The target was the bacterial molybdopterin synthase sulfur carrier subunit, a small protein that delivers sulfur during molybdenum cofactor synthesis. Its binding site consisted of a largely hydrophobic strand surface, bordered by acidic loops and part of a helix.

Target sequence: MKINLIFYAVLQETISEDPLLLEVKKDCTAEQVLELLAEKFPQAAPILKSTRLANEDEYVGKQTLLIEGAEYCLIPPVSGG

Starting sequence of the 75-residue helical minibinder: PPERMAAVRVVLNFKKRMGDPEIFVLFFRNANRIVRAPNPGAAAGPRAEFVRIGRERGFSDEELEEFLRAMAVLQ

Computed backbone of the complex, before any changes:
């Protein structure tokens, strides 16, 4: 399945300035996407440990299954992160 | 903080309203270059393109400033 990712802050430098269309397995969780990105972009791995996915309503839980064709912003925490 | 989620909603709403993902990539890229610019001169080119694309897609100047504020919050 395909999902759309939008990056901010240092993730734009370590992964992509532009939105990214990523192909992932069916039944892929938010945590699994973060792990996949950390593997593909090792420079981003430390930041990704503190990063959360968000949809337009709320932050996405780590175990939440992602939706085909949906859009997610990757948001590092502002403090404590 | 509620500001970051509000900013996410603005960004994703603009993406939906633009419809065309390739146009949104250009729009988003220029917005990033505006908010990340070290000085106003560095933002001039990206700002011209951002405004051109946004107006062509039917956004008001107020809506375009809302988008830039949202992008700044998420940096």
């Amino acid at each position: 399945m395909k999902i759309n990712l939008i990056f901010y802050a240092v993730l734009q430098e370590t992964i992509s300035e532009d939105p990214l269309l990523l192909e992932v397995k069916k039944d892929c969780t938010a945590e699994q996407v973060l792990e996949l990105l950390a593997e593909k972009f090792p420079q981003a791995a430390p930041i990704l440990k503190s990063t959360r996915l968000a949809n337009e309503d709320e932050y996405v839980g780590k175990q939440t299954l992602l939706i085909e064709g949906a859009e997610y912003c990757l948001i590092p925490p502002v403090s404590g992160g | 903080p509620p500001e970051r989620m509000a900013a996410v909603r603005v960004v994703l709403n603009f993406k939906k309203r633009m419809g065309d993902p390739e146009i949104f990539v250009l729009f988003f890229r220029n917005a990033n270059r505006i908010v990340r610019a070290p000085n106003p001169g560095a933002a001039a080119g990206p700002r011209a393109e951002f405004v051109r694309i946004g107006r062509e897609r039917g956004f008001s100047d107020e809506e375009l400033e809302e988008f830039l504020r949202a992008m700044a919050v998420l940096q």

The binder's first helix lay across target Cys73, Ile75 and the acidic stretch around Glu56. Its second helix faced target Gln12, Asp18 and Pro19, while its fourth met target Tyr8. All structures and binding outcomes described here were computed, and none was measured. Each step compared one binder substitution with the reference, meaning the best design up to that point.

## Step 1: Pro1

Changing proline 1 to aspartate was predicted to be neutral. At the binder's N-terminus, proline had no persistent contact, and aspartate only grazed target Tyr59 and Val78, neither of which complemented its charge. The starting design remained the reference.

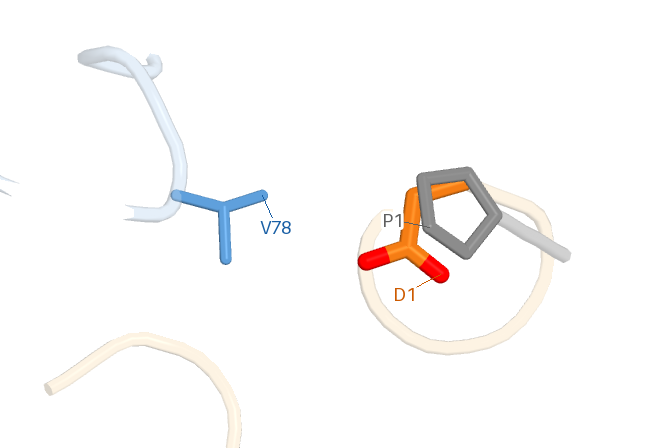
Proline 1 (gray) to aspartate (orange), with target Val78 in blue. These views use one predicted model apiece and draw its polar contacts as dashes; the description keeps to bonds found in a majority of the models.

## Step 2: Met5

Substituting methionine 5 to leucine left the score about level, so methionine stayed. From the first helix, methionine lay against target Asp57, Glu58 and Tyr59, whereas leucine retained only Glu58. Binder Phe24 also lost its packing with target Pro19, suggesting that these contacts had some slack.

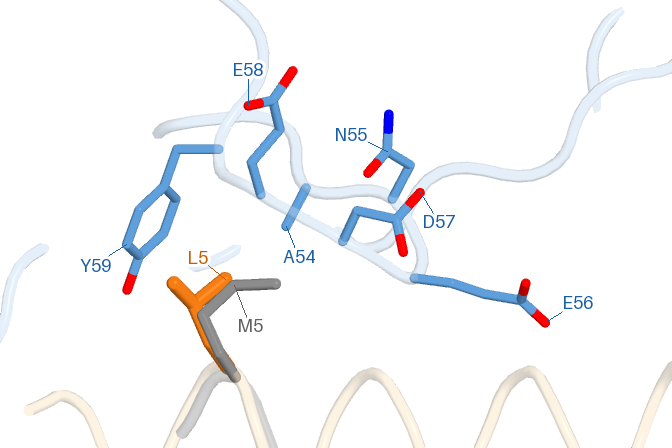
Methionine 5 to leucine, beside target Ala54 through Tyr59.

## Step 3: Arg36

Arginine 36 to lysine gave a better predicted binder. This second-helix position exchanged a salt bridge with target Glu13 for a hydrogen bond to target Gln12, and binder Val11 settled against target Tyr8. Lysine's compact charged tip may have suited this edge better than arginine's broad one. The Lys36 variant became the reference.

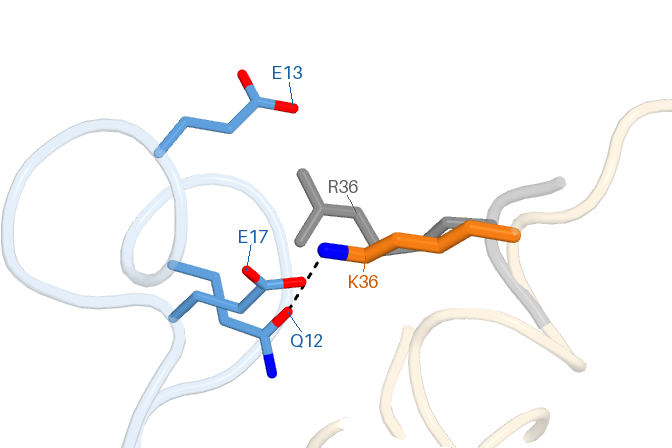
Arginine 36 to lysine, with target Gln12, Glu13 and Glu17.

## Step 4: Gln75

Changing glutamine 75 to leucine was predicted to be deleterious and was not kept. The binder's terminal glutamine had only brushed target Ala9, while leucine rested against target Tyr8. The added packing did not explain the decline, although a polar side chain may be better suited to a chain end.

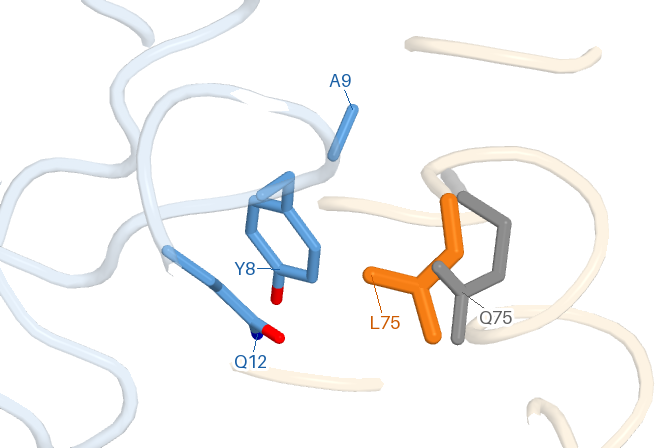
Glutamine 75 to leucine, near target Tyr8, Ala9 and Gln12.

## Step 5: Phe24

Phenylalanine 24 to tyrosine was inferior by the score. On the second helix, phenylalanine sat against target Pro19, but tyrosine made only glancing contact with that residue and target Ile6. Its hydroxyl was probably a poor match for these nonpolar neighbours. Phenylalanine was retained.

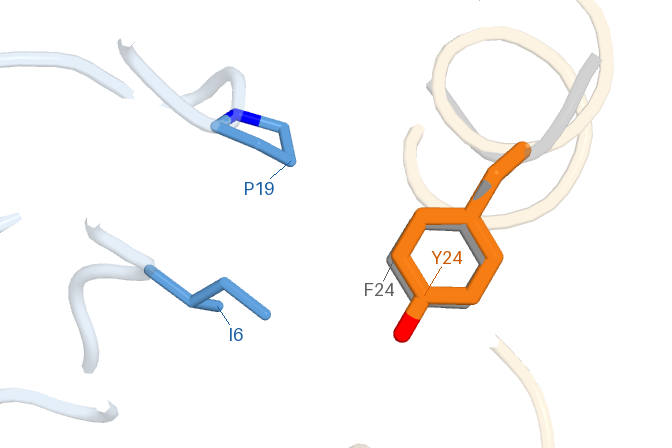
Phenylalanine 24 to tyrosine, with target Ile6 and Pro19.

## Step 6: Arg29

The substitution of arginine 29 to tyrosine scored much like the reference, which stood. The second helix gave up a salt bridge to target Asp18 for a faint contact with target Glu17. Binder Val25 also lost Asp18, but binder Asn32 gained packing against Glu17, perhaps compensating.

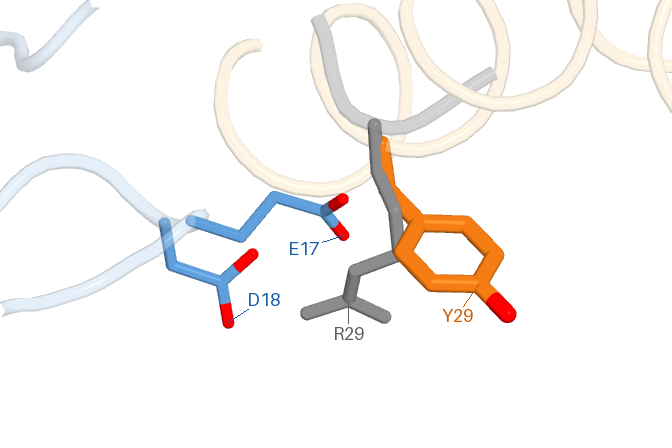
Arginine 29 to tyrosine, beside target Glu17 and Asp18.

## Step 7: Glu65

Glutamate 65 to arginine was predicted to be neutral and was not carried forward. Neither side chain engaged the target consistently from this fourth-helix position, which probably explained why even a charge reversal mattered little.

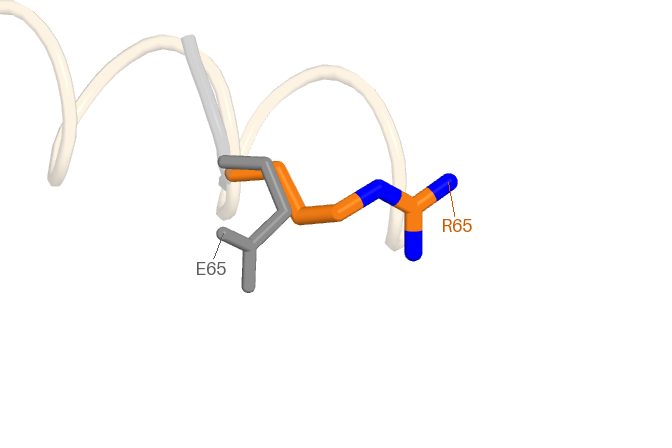
Glutamate 65 to arginine, with no target residue near enough to draw.

## Step 8: Asn32

Lengthening asparagine 32 to glutamine produced a poorer predicted binder, and asparagine stayed. Glutamine kept this second-helix position's hydrogen bond to target Gln12 and added another to the backbone of target Glu17, while binder Val11 parted from target Tyr8. The longer side chain may have made its new bond at the expense of the wider fit.

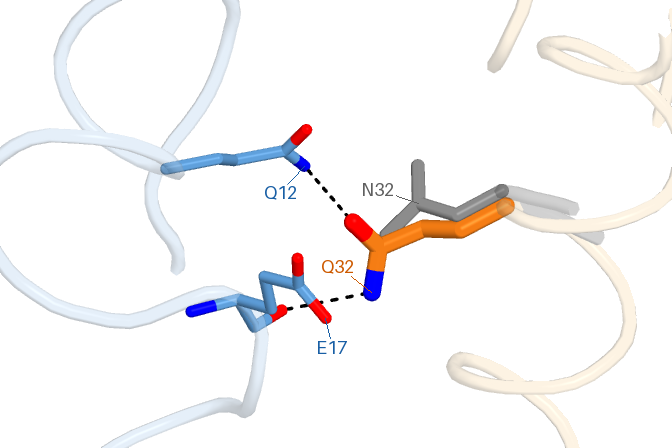
Asparagine 32 to glutamine, with target Gln12 and Glu17.

## Step 9: Phe28

Changing phenylalanine 28 to aspartate made little difference to the score. The ring had reached from the second helix to cover target Ile6, Tyr8 and Pro19, whereas aspartate merely skimmed target Glu17 and Pro19. Binder Val11 lost target Tyr8, and binder Asn32 gained packing with Glu17. These contacts did not explain why losing so much hydrophobic surface was tolerated. The reference kept phenylalanine.

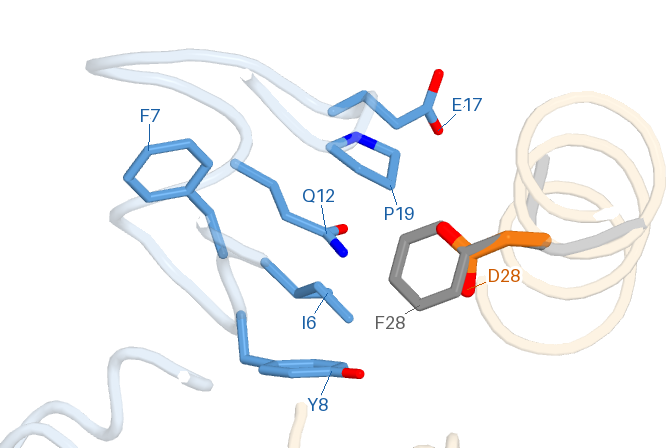
Phenylalanine 28 to aspartate, among target Ile6, Tyr8, Glu17 and Pro19.

## Step 10: Val8

Valine 8 to leucine was predicted to be deleterious. Valine, on the first helix, nestled among target Ala54, Cys73 and Ile75, and leucine traded Ala54 for target Tyr8. Binder Val11 and Met71 both lost Tyr8, and binder Leu12 lost target Asn55. The larger side chain appeared to crowd its neighbours, and valine was kept.

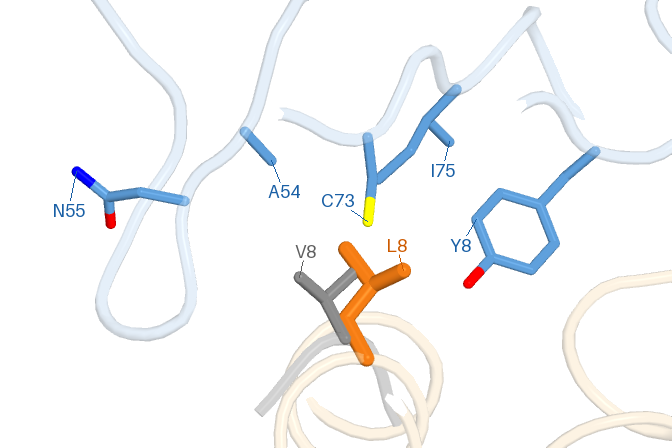
Valine 8 to leucine, with target Tyr8, Ala54, Cys73 and Ile75.

## Step 11: Met71

Methionine 71 to glutamine was far superior by the score. Like methionine, glutamine leaned from the fourth helix onto target Tyr8, but it also formed a hydrogen bond with it. Binder Gln75 gained hydrogen bonds to target Gln12 and the backbone of target Ala9. An amide can both donate and accept such bonds, and here it seemed to organize a polar network without sacrificing packing. Gln71 joined Lys36 in the new reference.

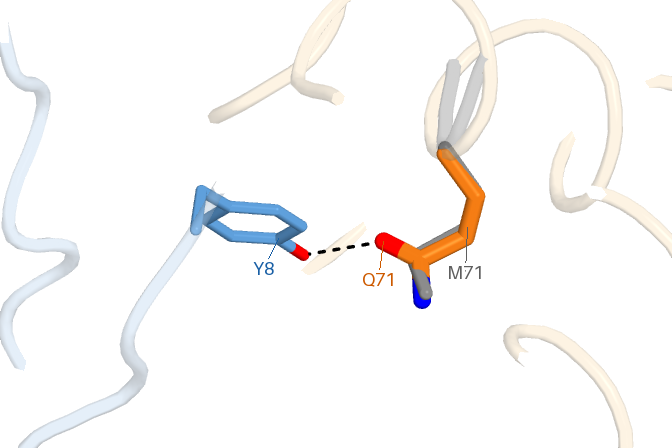
Methionine 71 to glutamine, beside target Tyr8.

## Step 12: Arg4

Changing arginine 4 to leucine was predicted to be neutral, leaving the reference unchanged. Early in the first helix, arginine had hydrogen-bonded to the backbone of target Pro76 and lain against target Val78. Leucine scarcely reached target Tyr59 and Val78, so arginine's contacts may have contributed little on balance.

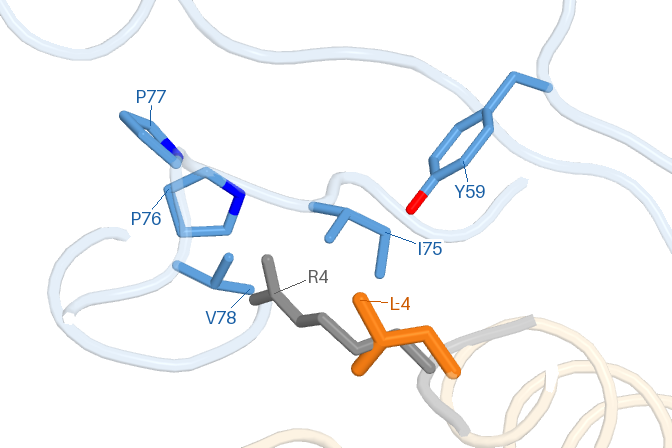
Arginine 4 to leucine, near target Tyr59, Pro76 and Val78.

## Step 13: Asn32

Asparagine 32 to histidine gave a far poorer predicted binder and was set aside. In this reference, asparagine touched target Gln12 and Glu17 only lightly. Histidine pressed against both and hydrogen-bonded to Gln12, but binder Lys36 lost its bond to Gln12, and binder Gln75 lost its bond to the target Ala9 backbone. As with glutamine, a larger residue here seemed to disturb contacts elsewhere.

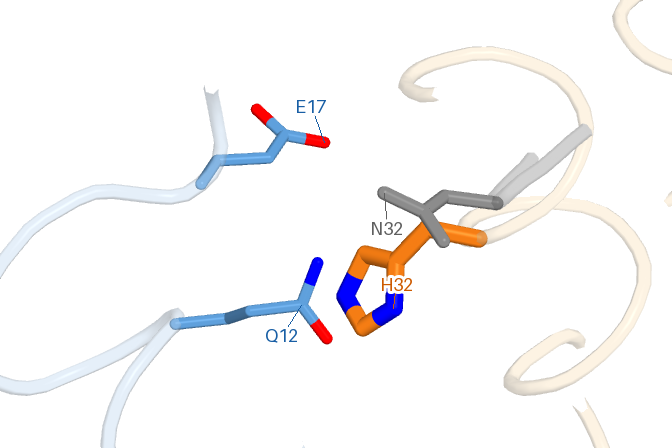
Asparagine 32 to histidine, with target Gln12 and Glu17.

## Step 14: Leu12

The substitution of leucine 12 to tyrosine was predicted to be strongly deleterious. Tyrosine preserved this first-helix position's packing with target Asn55, Glu56 and Cys73, and added packing and a backbone hydrogen bond at target Glu71. However, binder Val8, Val11 and Phe24 lost target Cys73, Tyr8 and Pro19, respectively. The bulky ring may have propped the surfaces apart, and the reference stood.

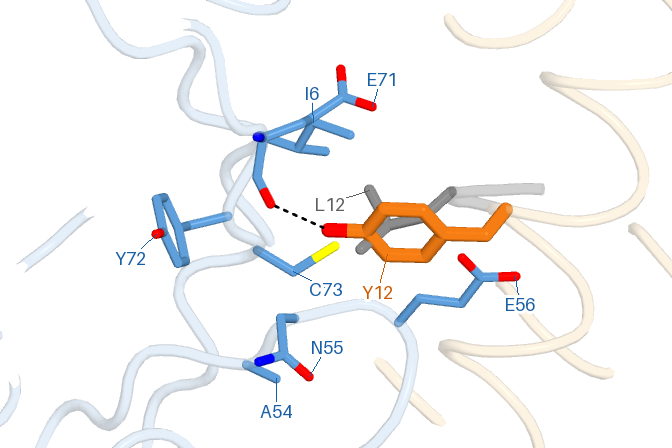
Leucine 12 to tyrosine, among target Asn55, Glu56, Glu71 and Cys73.

## Step 15: Leu74

Leucine 74 to tryptophan was inferior by the score, so leucine remained. Tryptophan extended the fourth helix's contact with target Tyr8 to target Ile75, and binder Pro1 gained target Val78. Meanwhile binder Val8 lost target Ala54 and Ile75, and binder Met5 lost target Asp57. The indole probably competed with the first helix for space.

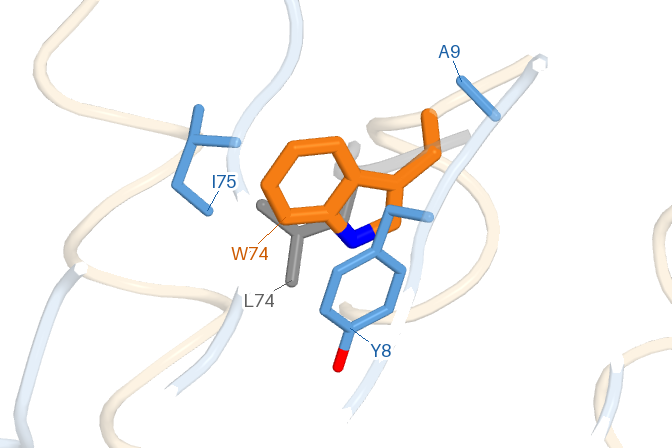
Leucine 74 to tryptophan, with target Tyr8, Ala9 and Ile75.

## Step 16: Leu12

Changing leucine 12 to valine was predicted to be beneficial. Valine kept contact with target Glu56 and exchanged target Asn55 and Cys73 for Glu71. Binder Lys15 gained packing and a hydrogen bond with target Asn4, and binder Lys16 came to rest on Glu71. Together with the tyrosine result, this suggested that a smaller side chain let the first helix sit closer. Val12 entered the reference.

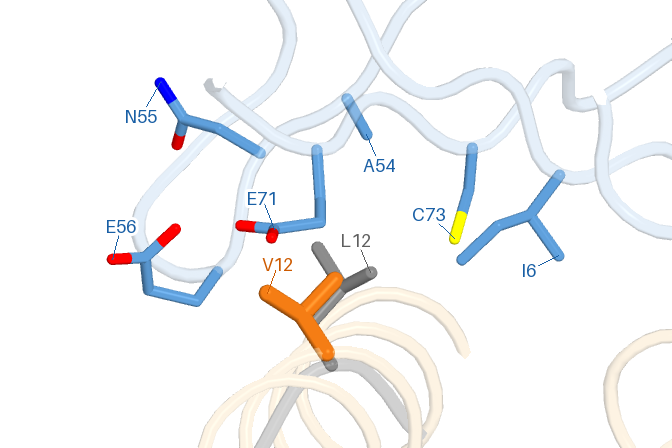
Leucine 12 to valine, among target Asn55, Glu56, Glu71 and Cys73.

## Step 17: Ile23

Trimming isoleucine 23 to alanine gave a comparable predicted binder and was not adopted. Neither residue made lasting target contact from the second helix. Binder Lys15 lost its hydrogen bond to target Asn4, which implied that this bond alone counted for little.

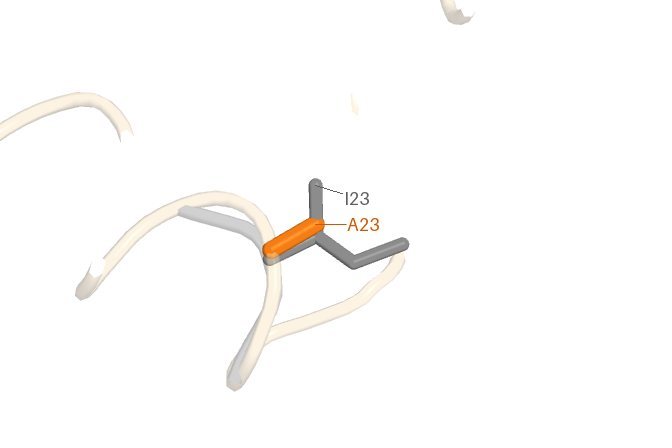
Isoleucine 23 to alanine, with no target residue close enough to show.

## Step 18: Gln71

Glutamine 71 to tyrosine was far inferior by the score. Tyrosine still lay against target Tyr8, but its hydrogen bond went to target Gln12 instead. Binder Asn32 and Gln75 lost their own bonds to Gln12, and binder Val11 lost Tyr8. The rigid ring apparently disrupted the network that the slimmer amide supported, and glutamine was retained.

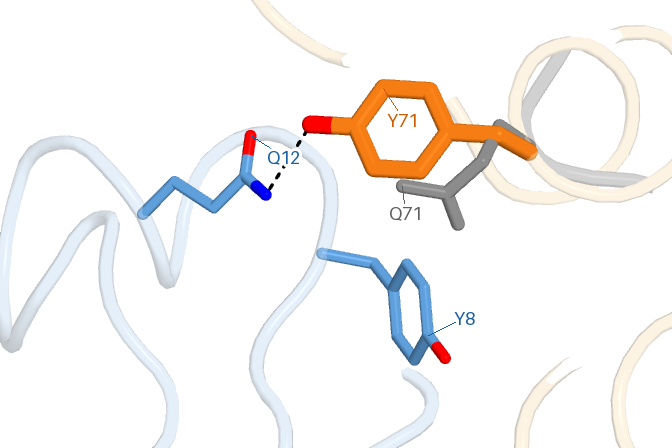
Glutamine 71 to tyrosine, beside target Tyr8 and Gln12.

## Step 19: Asn13

Asparagine 13 to glutamine was predicted to be neutral, and the reference stood. Both amides only grazed target Glu56 from the first helix. The hydrogen bonds from binder Lys15 to target Asn4 and from binder Asn32 to target Gln12 disappeared without evident cost.

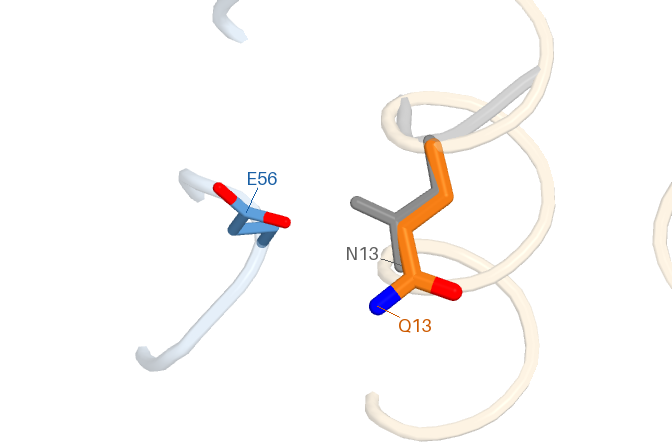
Asparagine 13 to glutamine, near target Glu56.

## The resulting design

The best design overall combined arginine 36 to lysine, methionine 71 to glutamine and leucine 12 to valine. It was a far better predicted binder than the start, and its interface was modelled with confidence.

Final sequence: PPERMAAVRVVVNFKKRMGDPEIFVLFFRNANRIVKAPNPGAAAGPRAEFVRIGRERGFSDEELEEFLRAQAVLQ

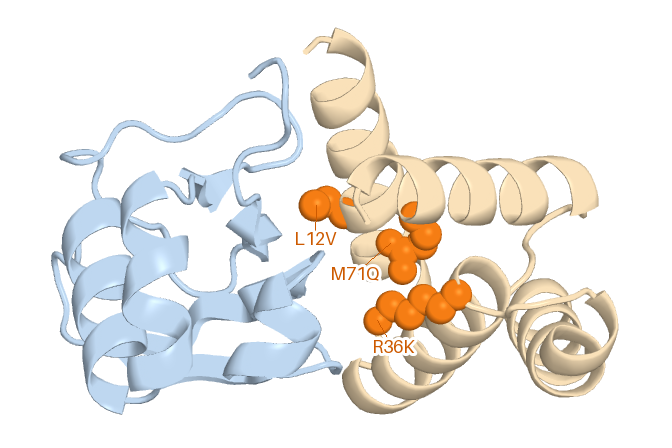
The final complex, with the target in pale blue, the binder in pale orange and the side chains that differ from the start as orange spheres.

The predictions favored a binder with compact hydrophobic residues facing the target's strands: valine at positions 8 and 12, with Val11 and Leu74 against target Tyr8. They also preferred phenylalanine to tyrosine at binder position 24, beside target Pro19. Around target Tyr8, Ala9 and Gln12, they favored slender hydrogen-bonding side chains, above all binder Gln71, accompanied by Lys36, Gln75 and the short Asn32. Binder Lys15, Lys16 and Arg29 paired with the target's acidic residues, although the lysines were never varied and Arg29 was replaceable, as were Arg4, Met5 and Phe28.

What the predictions most consistently disfavored was extra bulk at binder positions 8, 12, 32, 71 and 74. Larger side chains there made new contacts of their own while other residues lost theirs, so the favored substitutions were those that suited the interface as a whole.